# A minibinder against the Fic protein

The target was filamentation induced by cAMP protein Fic, from Pseudomonadota.

Target sequence: MLYMLDAVEKTAAEGITTIQDINSLLLDYKHCIRAKHKFYSQDLINNLFSYPYTKIEFVQHDLKVSRLTATRYLDVLAEDGLLVKRKFGRSNHYINEPLFRILTGEPPPTGE

Starting binder: MSRRDPERMLRAAKRNARNAKRGIDIMKKKGVRVSKYLSLDDLEDLHGIFLGMIKSLEDMLREQ

In silico complex, binder last:
């Protein structure tokens, strides 16, 4: 079919813009992390995007690494500016702020 | 954290999961694996991410 691109574009246009923005953000995260850190993995990217408020425990489970290692990864990514460390209640969360903005249209809460 | 934020994110995740699934179904029916927006592989990966996001947000809302 000579015009398959037009059909996908027409049918999915309203919904695909948000999905395309998230995909672009995901690729930016892959690029940034892979360029700077040996600990890059697809499992890490999946965690950062499946948990808009990720935690050390989630990274431990998903990546099968120690608590110390998971903490190091998340703190390094926060230092890089890819995550924002915030305290909610008694625990720390690491927020994928650009993802939060795409999903809600607003910045995440500041927390304590 | 406010219950309103996770609820808004859950609604968005559900909407994006449905839209991703719709795009996947369309691309498969037409035999297209790449569009100017996304590849079929990218859409399937994102669909899985949205399903995971739904699960994680539902768990967060149940716990809070």
């Amino acid at each position: 079919m000579l015009y398959m691109l037009d059909a996908v574009e027409k049918t999915a246009a309203e919904g695909i813009t948000t999905i395309q923005d998230i995909n672009s953000l995901l690729l930016d995260y892959k690029h940034c992390i892979r360029a700077k850190h040996k600990f890059y993995s697809q499992d890490l990217i999946n965690n950062l995007f499946s948990y808009p408020y990720t935690k050390i425990e989630f990274v431990q489970h998903d990546l099968k690494v120690s608590r110390l290692t998971a903490t190091r990864y998340l703190d390094v990514l926060a230092e890089d500016g890819l995550l924002v460390k915030r305290k909610f209640g008694r625990s720390n969360h690491y927020i994928n702020e650009p993802l939060f903005r795409i999903l809600t249209g607003e910045p995440p809460p500041t927390g304590e | 954290m406010s219950r309103r934020d996770p609820e808004r994110m859950l609604r968005a995740a559900k909407r994006n999961a449905r839209n991703a699934k719709r795009g996947i179904d369309i691309m498969k029916k037409k035999g297209v694996r790449v569009s100017k927006y996304l590849s079929l592989d990218d859409l399937e990966d994102l669909h899985g991410i949205f399903l995971g996001m739904i699960k994680s947000l539902e768990d967060m809302l149940r716990e809070q």

All structures and binding effects described here were computed, and none was measured.

## The two helices and their connecting loop

In round 1, p.Ile26Leu with p.Ser56His was predicted to preserve affinity relative to the starting design, which remained the parent. On binder helix 2, Ser56 had hydrogen-bonded to the backbone of target Ser50 and rested against Tyr51. Histidine touched both and bonded to Tyr51 instead. Leu26 settled against target Val8, but the binder's loop lost contacts with target Glu9 and Ile16, so gains and losses may have cancelled.

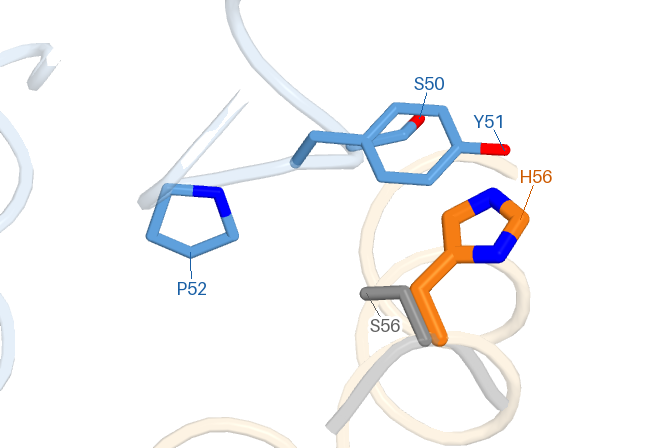
Binder p.Ser56His beside target Ser50, Tyr51 and Pro52, with the old side chain gray, the new one orange and target residues blue. Only one of the repeated predictions is pictured each time, with dashes for its possible hydrogen bonds; only those that persist from model to model count as bonds in the text.

With p.Gly48Asn and p.Asp59Asn in round 2, the binder was expected to grip about as tightly as the parent, which stayed. Neither helix 2 position engaged the target steadily before or after, probably explaining the tolerance.

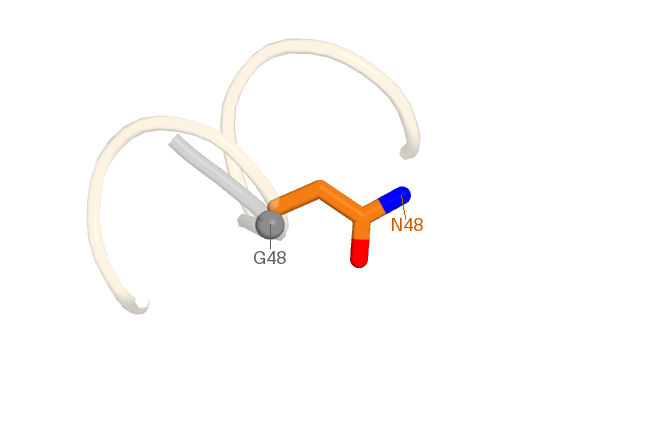
Binder p.Gly48Asn, with no target residue close enough to draw.

For p.Lys30Arg and p.Leu38Ile in round 3, predicted binding was down, and both were dropped. Loop residue Leu38 had nestled against target Ile16, Ile19 and Asn23, whereas isoleucine only grazed Ile19. Branching nearer the backbone may have spoiled the fit. However, Arg30 also lost lysine's faint contacts, and binder Lys36 lost its salt bridge to target Glu9, so the cause was unresolved.

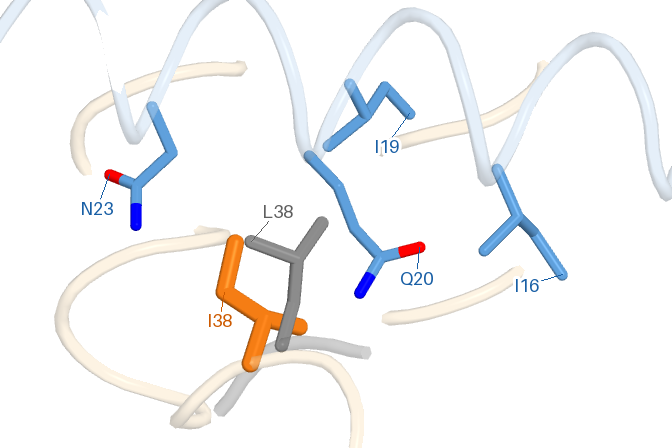
Binder p.Leu38Ile with target Ile16, Ile19, Gln20 and Asn23.

## Helix 1 and the loop

Round 4 introduced p.Arg8Lys and p.Gly23Ala, and modelled affinity increased, making this the new parent. Lysine kept arginine's contact with target Thr104 and its salt bridge to Glu106. Ala23 brushed target Val8 and Ile16, where glycine had made no steady contact. Alanine also favors a helix more than glycine does, a plausible contribution, though neither mutation was tested alone.

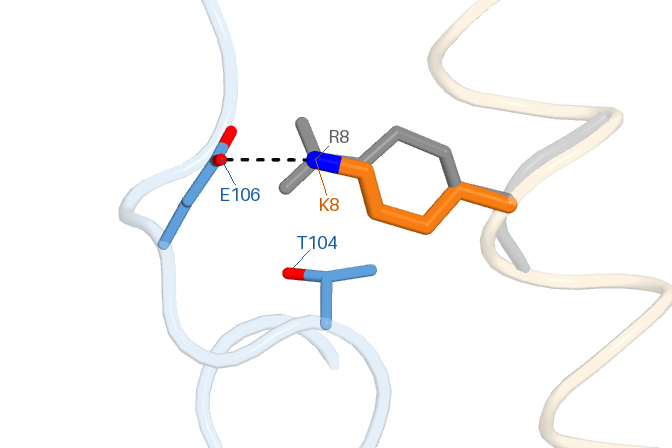
Binder p.Arg8Lys with target Thr104 and Glu106.

In round 5, p.Ile26Phe with p.Tyr37Gln was predicted to leave affinity unchanged, and neither was kept. Phe26 found no steady partner, where isoleucine had skimmed target Ala7 and Val8. Gln37 lost tyrosine's close fit and backbone hydrogen bond to target Gln20, but binder Lys36 picked up a similar bond, perhaps compensating.

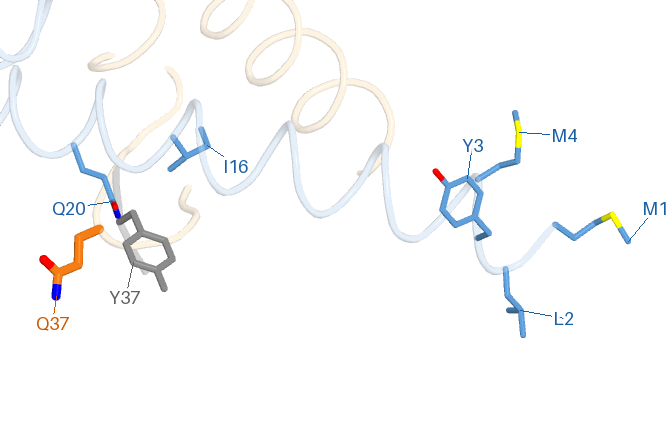
Binder p.Tyr37Gln with target Met1, Leu2, Tyr3, Met4, Ile16 and Gln20.

Once p.Met27Lys and p.Asp42Gly were made in round 6, the computed grip was looser, so the parent stood. Position 27 had no steady target contact either way, and Asp42 had only grazed target Asn23, so the local contacts explained little. Glycine may have weakened helix 2. Farther away, binder Met9 lost touch with target Tyr53, and Met53 with target Ser50.

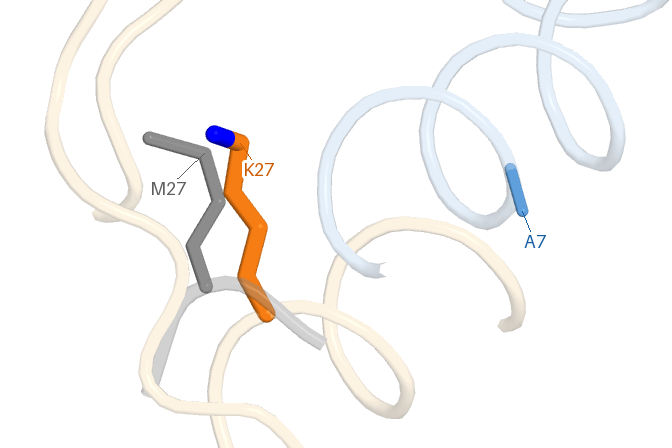
Binder p.Met27Lys with target Ala7.

The prediction for p.Ala23Phe and p.Lys36Met in round 7 was that binding went up, and both were carried forward. Phenylalanine lay against target Ala12 and Ile16, offering a broad nonpolar face where alanine had hardly reached. Met36 lightly met target Gln20, replacing a lysine by then without steady contact, and binder Lys30 gained a salt bridge to target Glu9. Any of these could have helped.

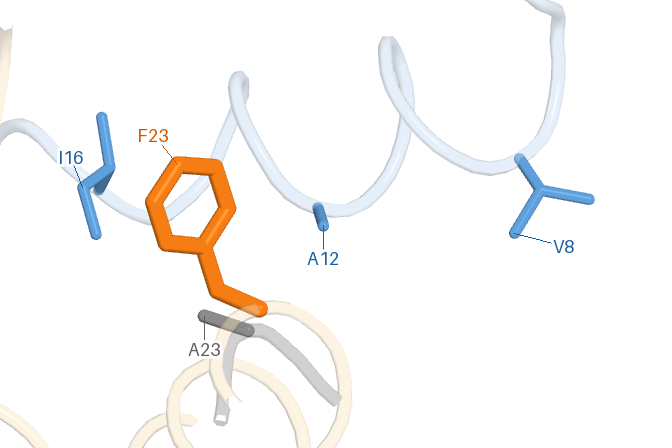
Binder p.Ala23Phe with target Val8, Ala12 and Ile16.

## Around target Pro52 and Leu103

Round 8 brought p.Met36Phe and p.Ser56Glu, and predicted affinity decreased sharply, leaving the parent in place. The variant could not be positioned reliably on the target. Met36 had been marginal, whereas Ser56 had bonded to the backbone carbonyl of target Ser50. A charged glutamate cannot donate that hydrogen bond, making it the likelier culprit.

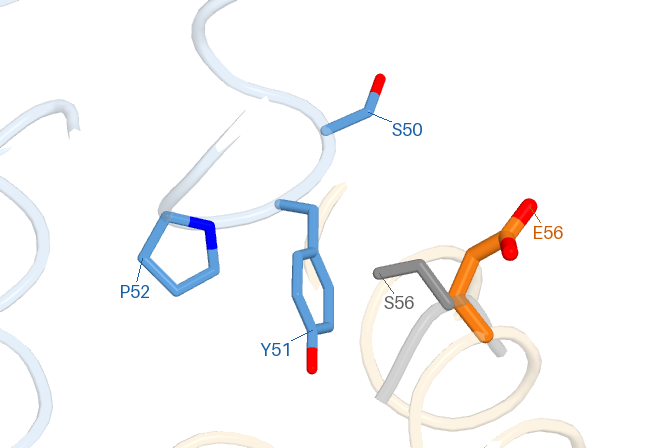
Binder p.Ser56Glu with target Ser50, Tyr51 and Pro52.

In round 9, p.Asn16Glu with p.Met53Phe was predicted to reduce affinity greatly and was discarded. No dependable binding arrangement emerged. Binder Met53 had fitted against target Pro52 and Leu103, where a rigid ring might not sit as a flexible chain did. Binder Asn16 had loosely faced target Gly15, Thr18, Ile19, Ile22 and Leu103, largely nonpolar surroundings unlikely to welcome a charge.

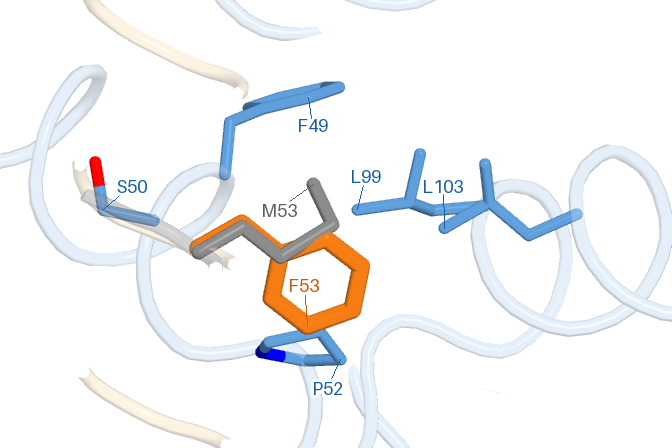
Binder p.Met53Phe, laid onto the parent's pose, with target Phe49, Ser50, Pro52, Leu99 and Leu103.

With p.Asn16Leu and p.Gly48Ser in round 10, the binder was expected to hold on more tightly, and it became the parent. Leucine turned asparagine's glancing contacts into firm ones with target Thr18 and Ile22. Ser48, like glycine, stayed clear of the target. Nonpolar burial at position 16 was the natural explanation, although serine might also have steadied helix 2.

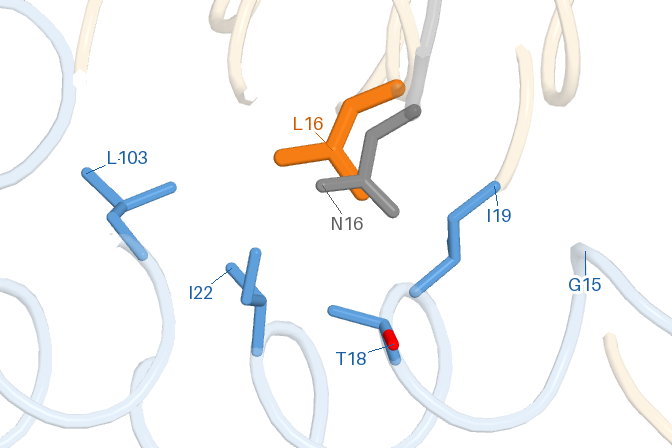
Binder p.Asn16Leu with target Gly15, Thr18, Ile19, Ile22 and Leu103.

For p.Asp5Leu and p.Leu38Ile in round 11, computed binding was flat, and the parent stayed. Leu5 kept aspartate's contact with target Phe100 and added Thr104 and Pro109. Ile38 retained target Asn23 but gave up Ile16, Ile19 and Gln20, again fitting less fully than leucine. The gains at position 5, with a new hydrogen bond from binder Asp42 to target Asn23, may have offset that loss.

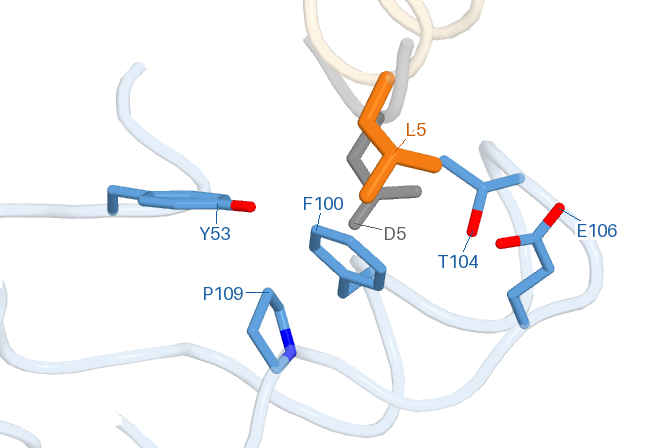
Binder p.Asp5Leu with target Tyr53, Phe100, Thr104, Glu106 and Pro109.

Round 12 tested p.Met36Ile and p.Met53Asp, and modelled affinity fell far below the parent's, so neither survived. The complex was too uncertain for new contacts to be read. Met36 had only skimmed target Gln20, but Met53 had covered target Ser50, Pro52, Leu99 and Leu103. A short, charged aspartate probably could neither fill that greasy patch nor stay hydrated there.

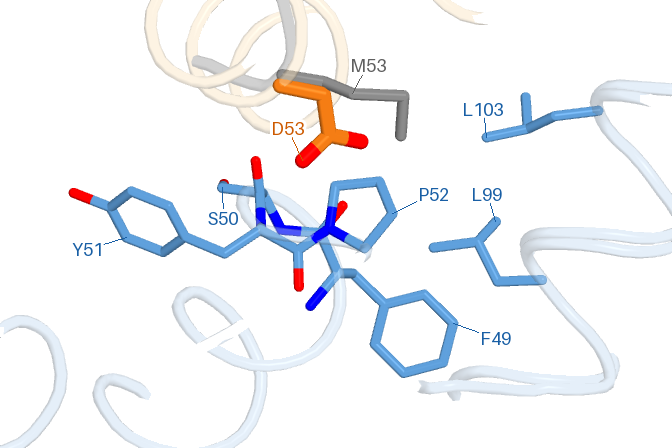
Binder p.Met53Asp, laid onto the parent's pose, with target Phe49, Ser50, Tyr51, Pro52, Leu99 and Leu103.

## Along the target helix bearing Ile19

In round 13, p.Asn19Lys with p.Met60Tyr was predicted to maintain affinity and was not adopted. Binder position 19 traded target Gly15 for Glu14, without a salt bridge. Tyr60 gave up methionine's contact with target Tyr53 and merely grazed His93. Both positions seemed to tolerate change.

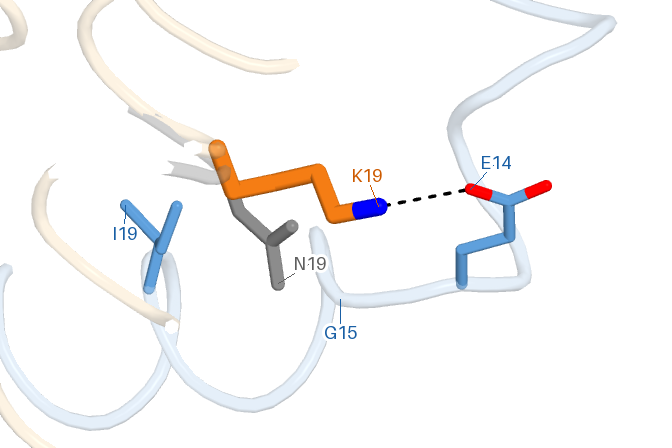
Binder p.Asn19Lys with target Glu14, Gly15 and Ile19.

After p.Ala12Gly and p.Phe50Asn in round 14, the expected grip was much looser, and the parent was retained. No trustworthy placement was found. Binder Ala12 had rested on target Leu103, and Phe50 on target Ile19 and Ile22. Both mutations removed nonpolar surface, and glycine could also have loosened helix 1.

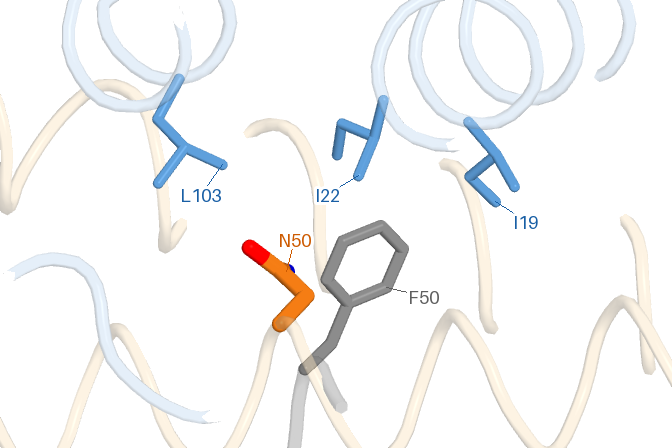
Binder p.Phe50Asn with target Ile19, Ile22 and Leu103.

For p.Lys8Asn and p.Leu38Gln in round 15, predicted binding was steeply down, and both were set aside. Short, neutral Asn8 lost the salt bridge to target Glu106 and the hydrogen bond to the Thr104 backbone. Polar Gln38 lost target Ile16 and Ile19 and only brushed Gln20 and Asn23. The bridge from binder Lys30 to target Glu9 also disappeared. With separate anchors weakened together, the damage could not be apportioned.

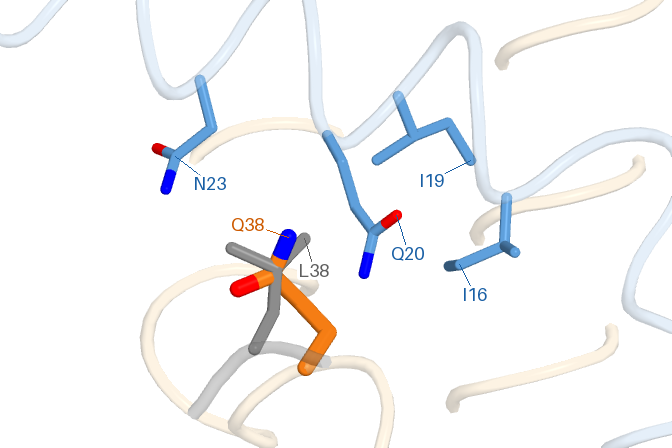
Binder p.Leu38Gln with target Ile16, Ile19, Gln20 and Asn23.

Round 16 paired p.Tyr37Phe with p.Phe50Asn, and computed affinity decreased greatly, with no reliable complex and no change of parent. Phenylalanine retained the ring that binder Tyr37 had laid against target Ile16 and Gln20, and even glutamine had been tolerated there. Suspicion therefore fell, as in round 14, on stripping the Phe50 ring from target Ile19 and Ile22.

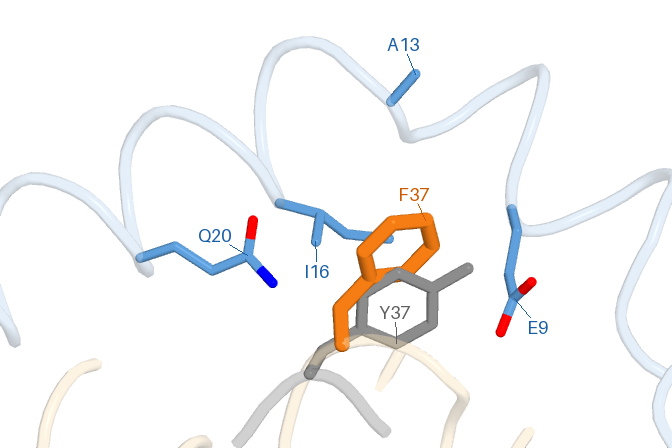
Binder p.Tyr37Phe with target Glu9, Ala13, Ile16 and Gln20.

## The Ser50 backbone and the Thr18–Ile22 surface of the target

In round 17, p.Met36Phe with p.Ser56Asn was predicted to preserve affinity, and the parent stayed. Phe36 lightly touched target Leu2 and Tyr3 as well as Gln20. Asn56 kept serine's hydrogen bond to the target Ser50 backbone and added one to Tyr51. Since Phe36 was tolerated here, albeit in a later parent, glutamate looked still more likely to have caused the loss in round 8.

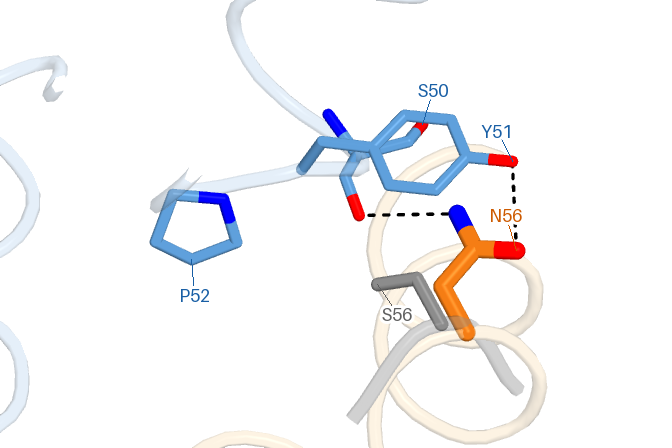
Binder p.Ser56Asn with target Ser50, Tyr51 and Pro52.

With p.Met1Glu and p.Leu16Arg in round 18, the modelled grip was far looser, and both were rejected. The binder had no convincing placement. Its Met1 had lain against target Tyr53 and Phe88, and its Leu16 against target Thr18 and Ile22. Each mutation put a charge in place of a nonpolar contact. The result echoed Glu16 in round 9, though neither charge at position 16 was tested alone.

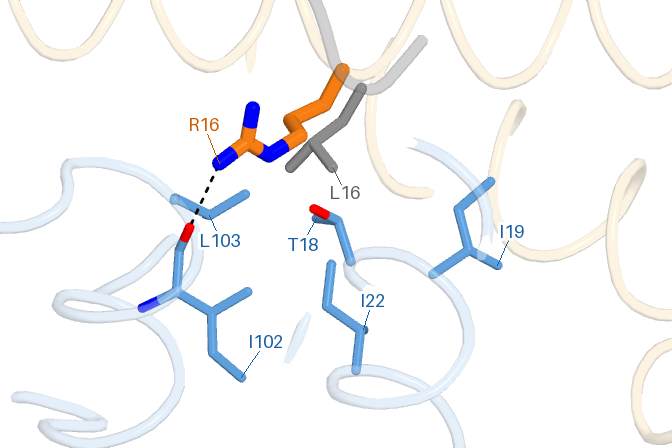
Binder p.Leu16Arg with target Thr18, Ile19, Ile22, Ile102 and Leu103.

## What the target wants

The best design came from round 10 and carried p.Arg8Lys, p.Asn16Leu, p.Gly23Phe, p.Lys36Met and p.Gly48Ser. It was predicted to bind far better than the start, through a confidently modelled interface.

Final binder: MSRRDPEKMLRAAKRLARNAKRFIDIMKKKGVRVSMYLSLDDLEDLHSIFLGMIKSLEDMLREQ

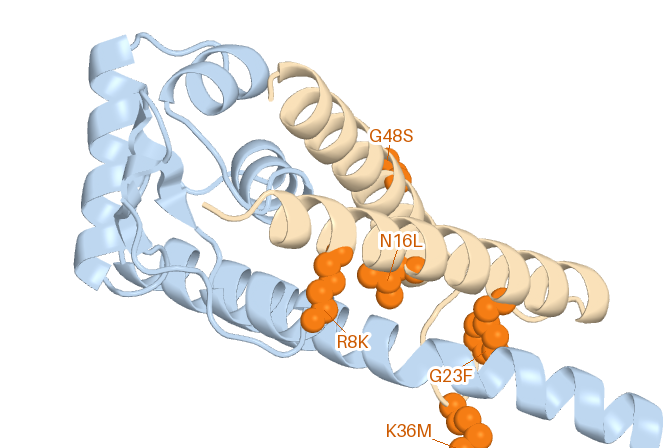
The final complex, with the target pale blue, the binder pale orange and side chains that differ from the start as orange spheres.

The predictions favored broad nonpolar coverage, with the caveat that mutations always came in pairs. On the target's Ile16–Ile22 stretch, that meant binder Leu16, Phe23, Leu38 and Phe50. Around target Pro52 and Leu103, it meant flexible Met53 and small Ala12, supported by Met9, which was never varied. Met1 extended the coverage to target Tyr53 and Phe88.

Among polar contacts, they favored a long, positive side chain at binder position 8 for target Glu106, and a neutral hydrogen-bond donor at 56, whether serine, asparagine or histidine, for target Ser50 or Tyr51. Lys30 added a salt bridge to target Glu9. Binder positions 5, 19, 26, 36, 37, 48, 59 and 60 appeared more forgiving.

The predictions argued against charge at binder positions 16 and 53, glutamate at 56, polar replacements at 38 and 50, and a rigid ring at 53. Less certainly, they also disfavored glutamate at 1 and new glycines within the helices.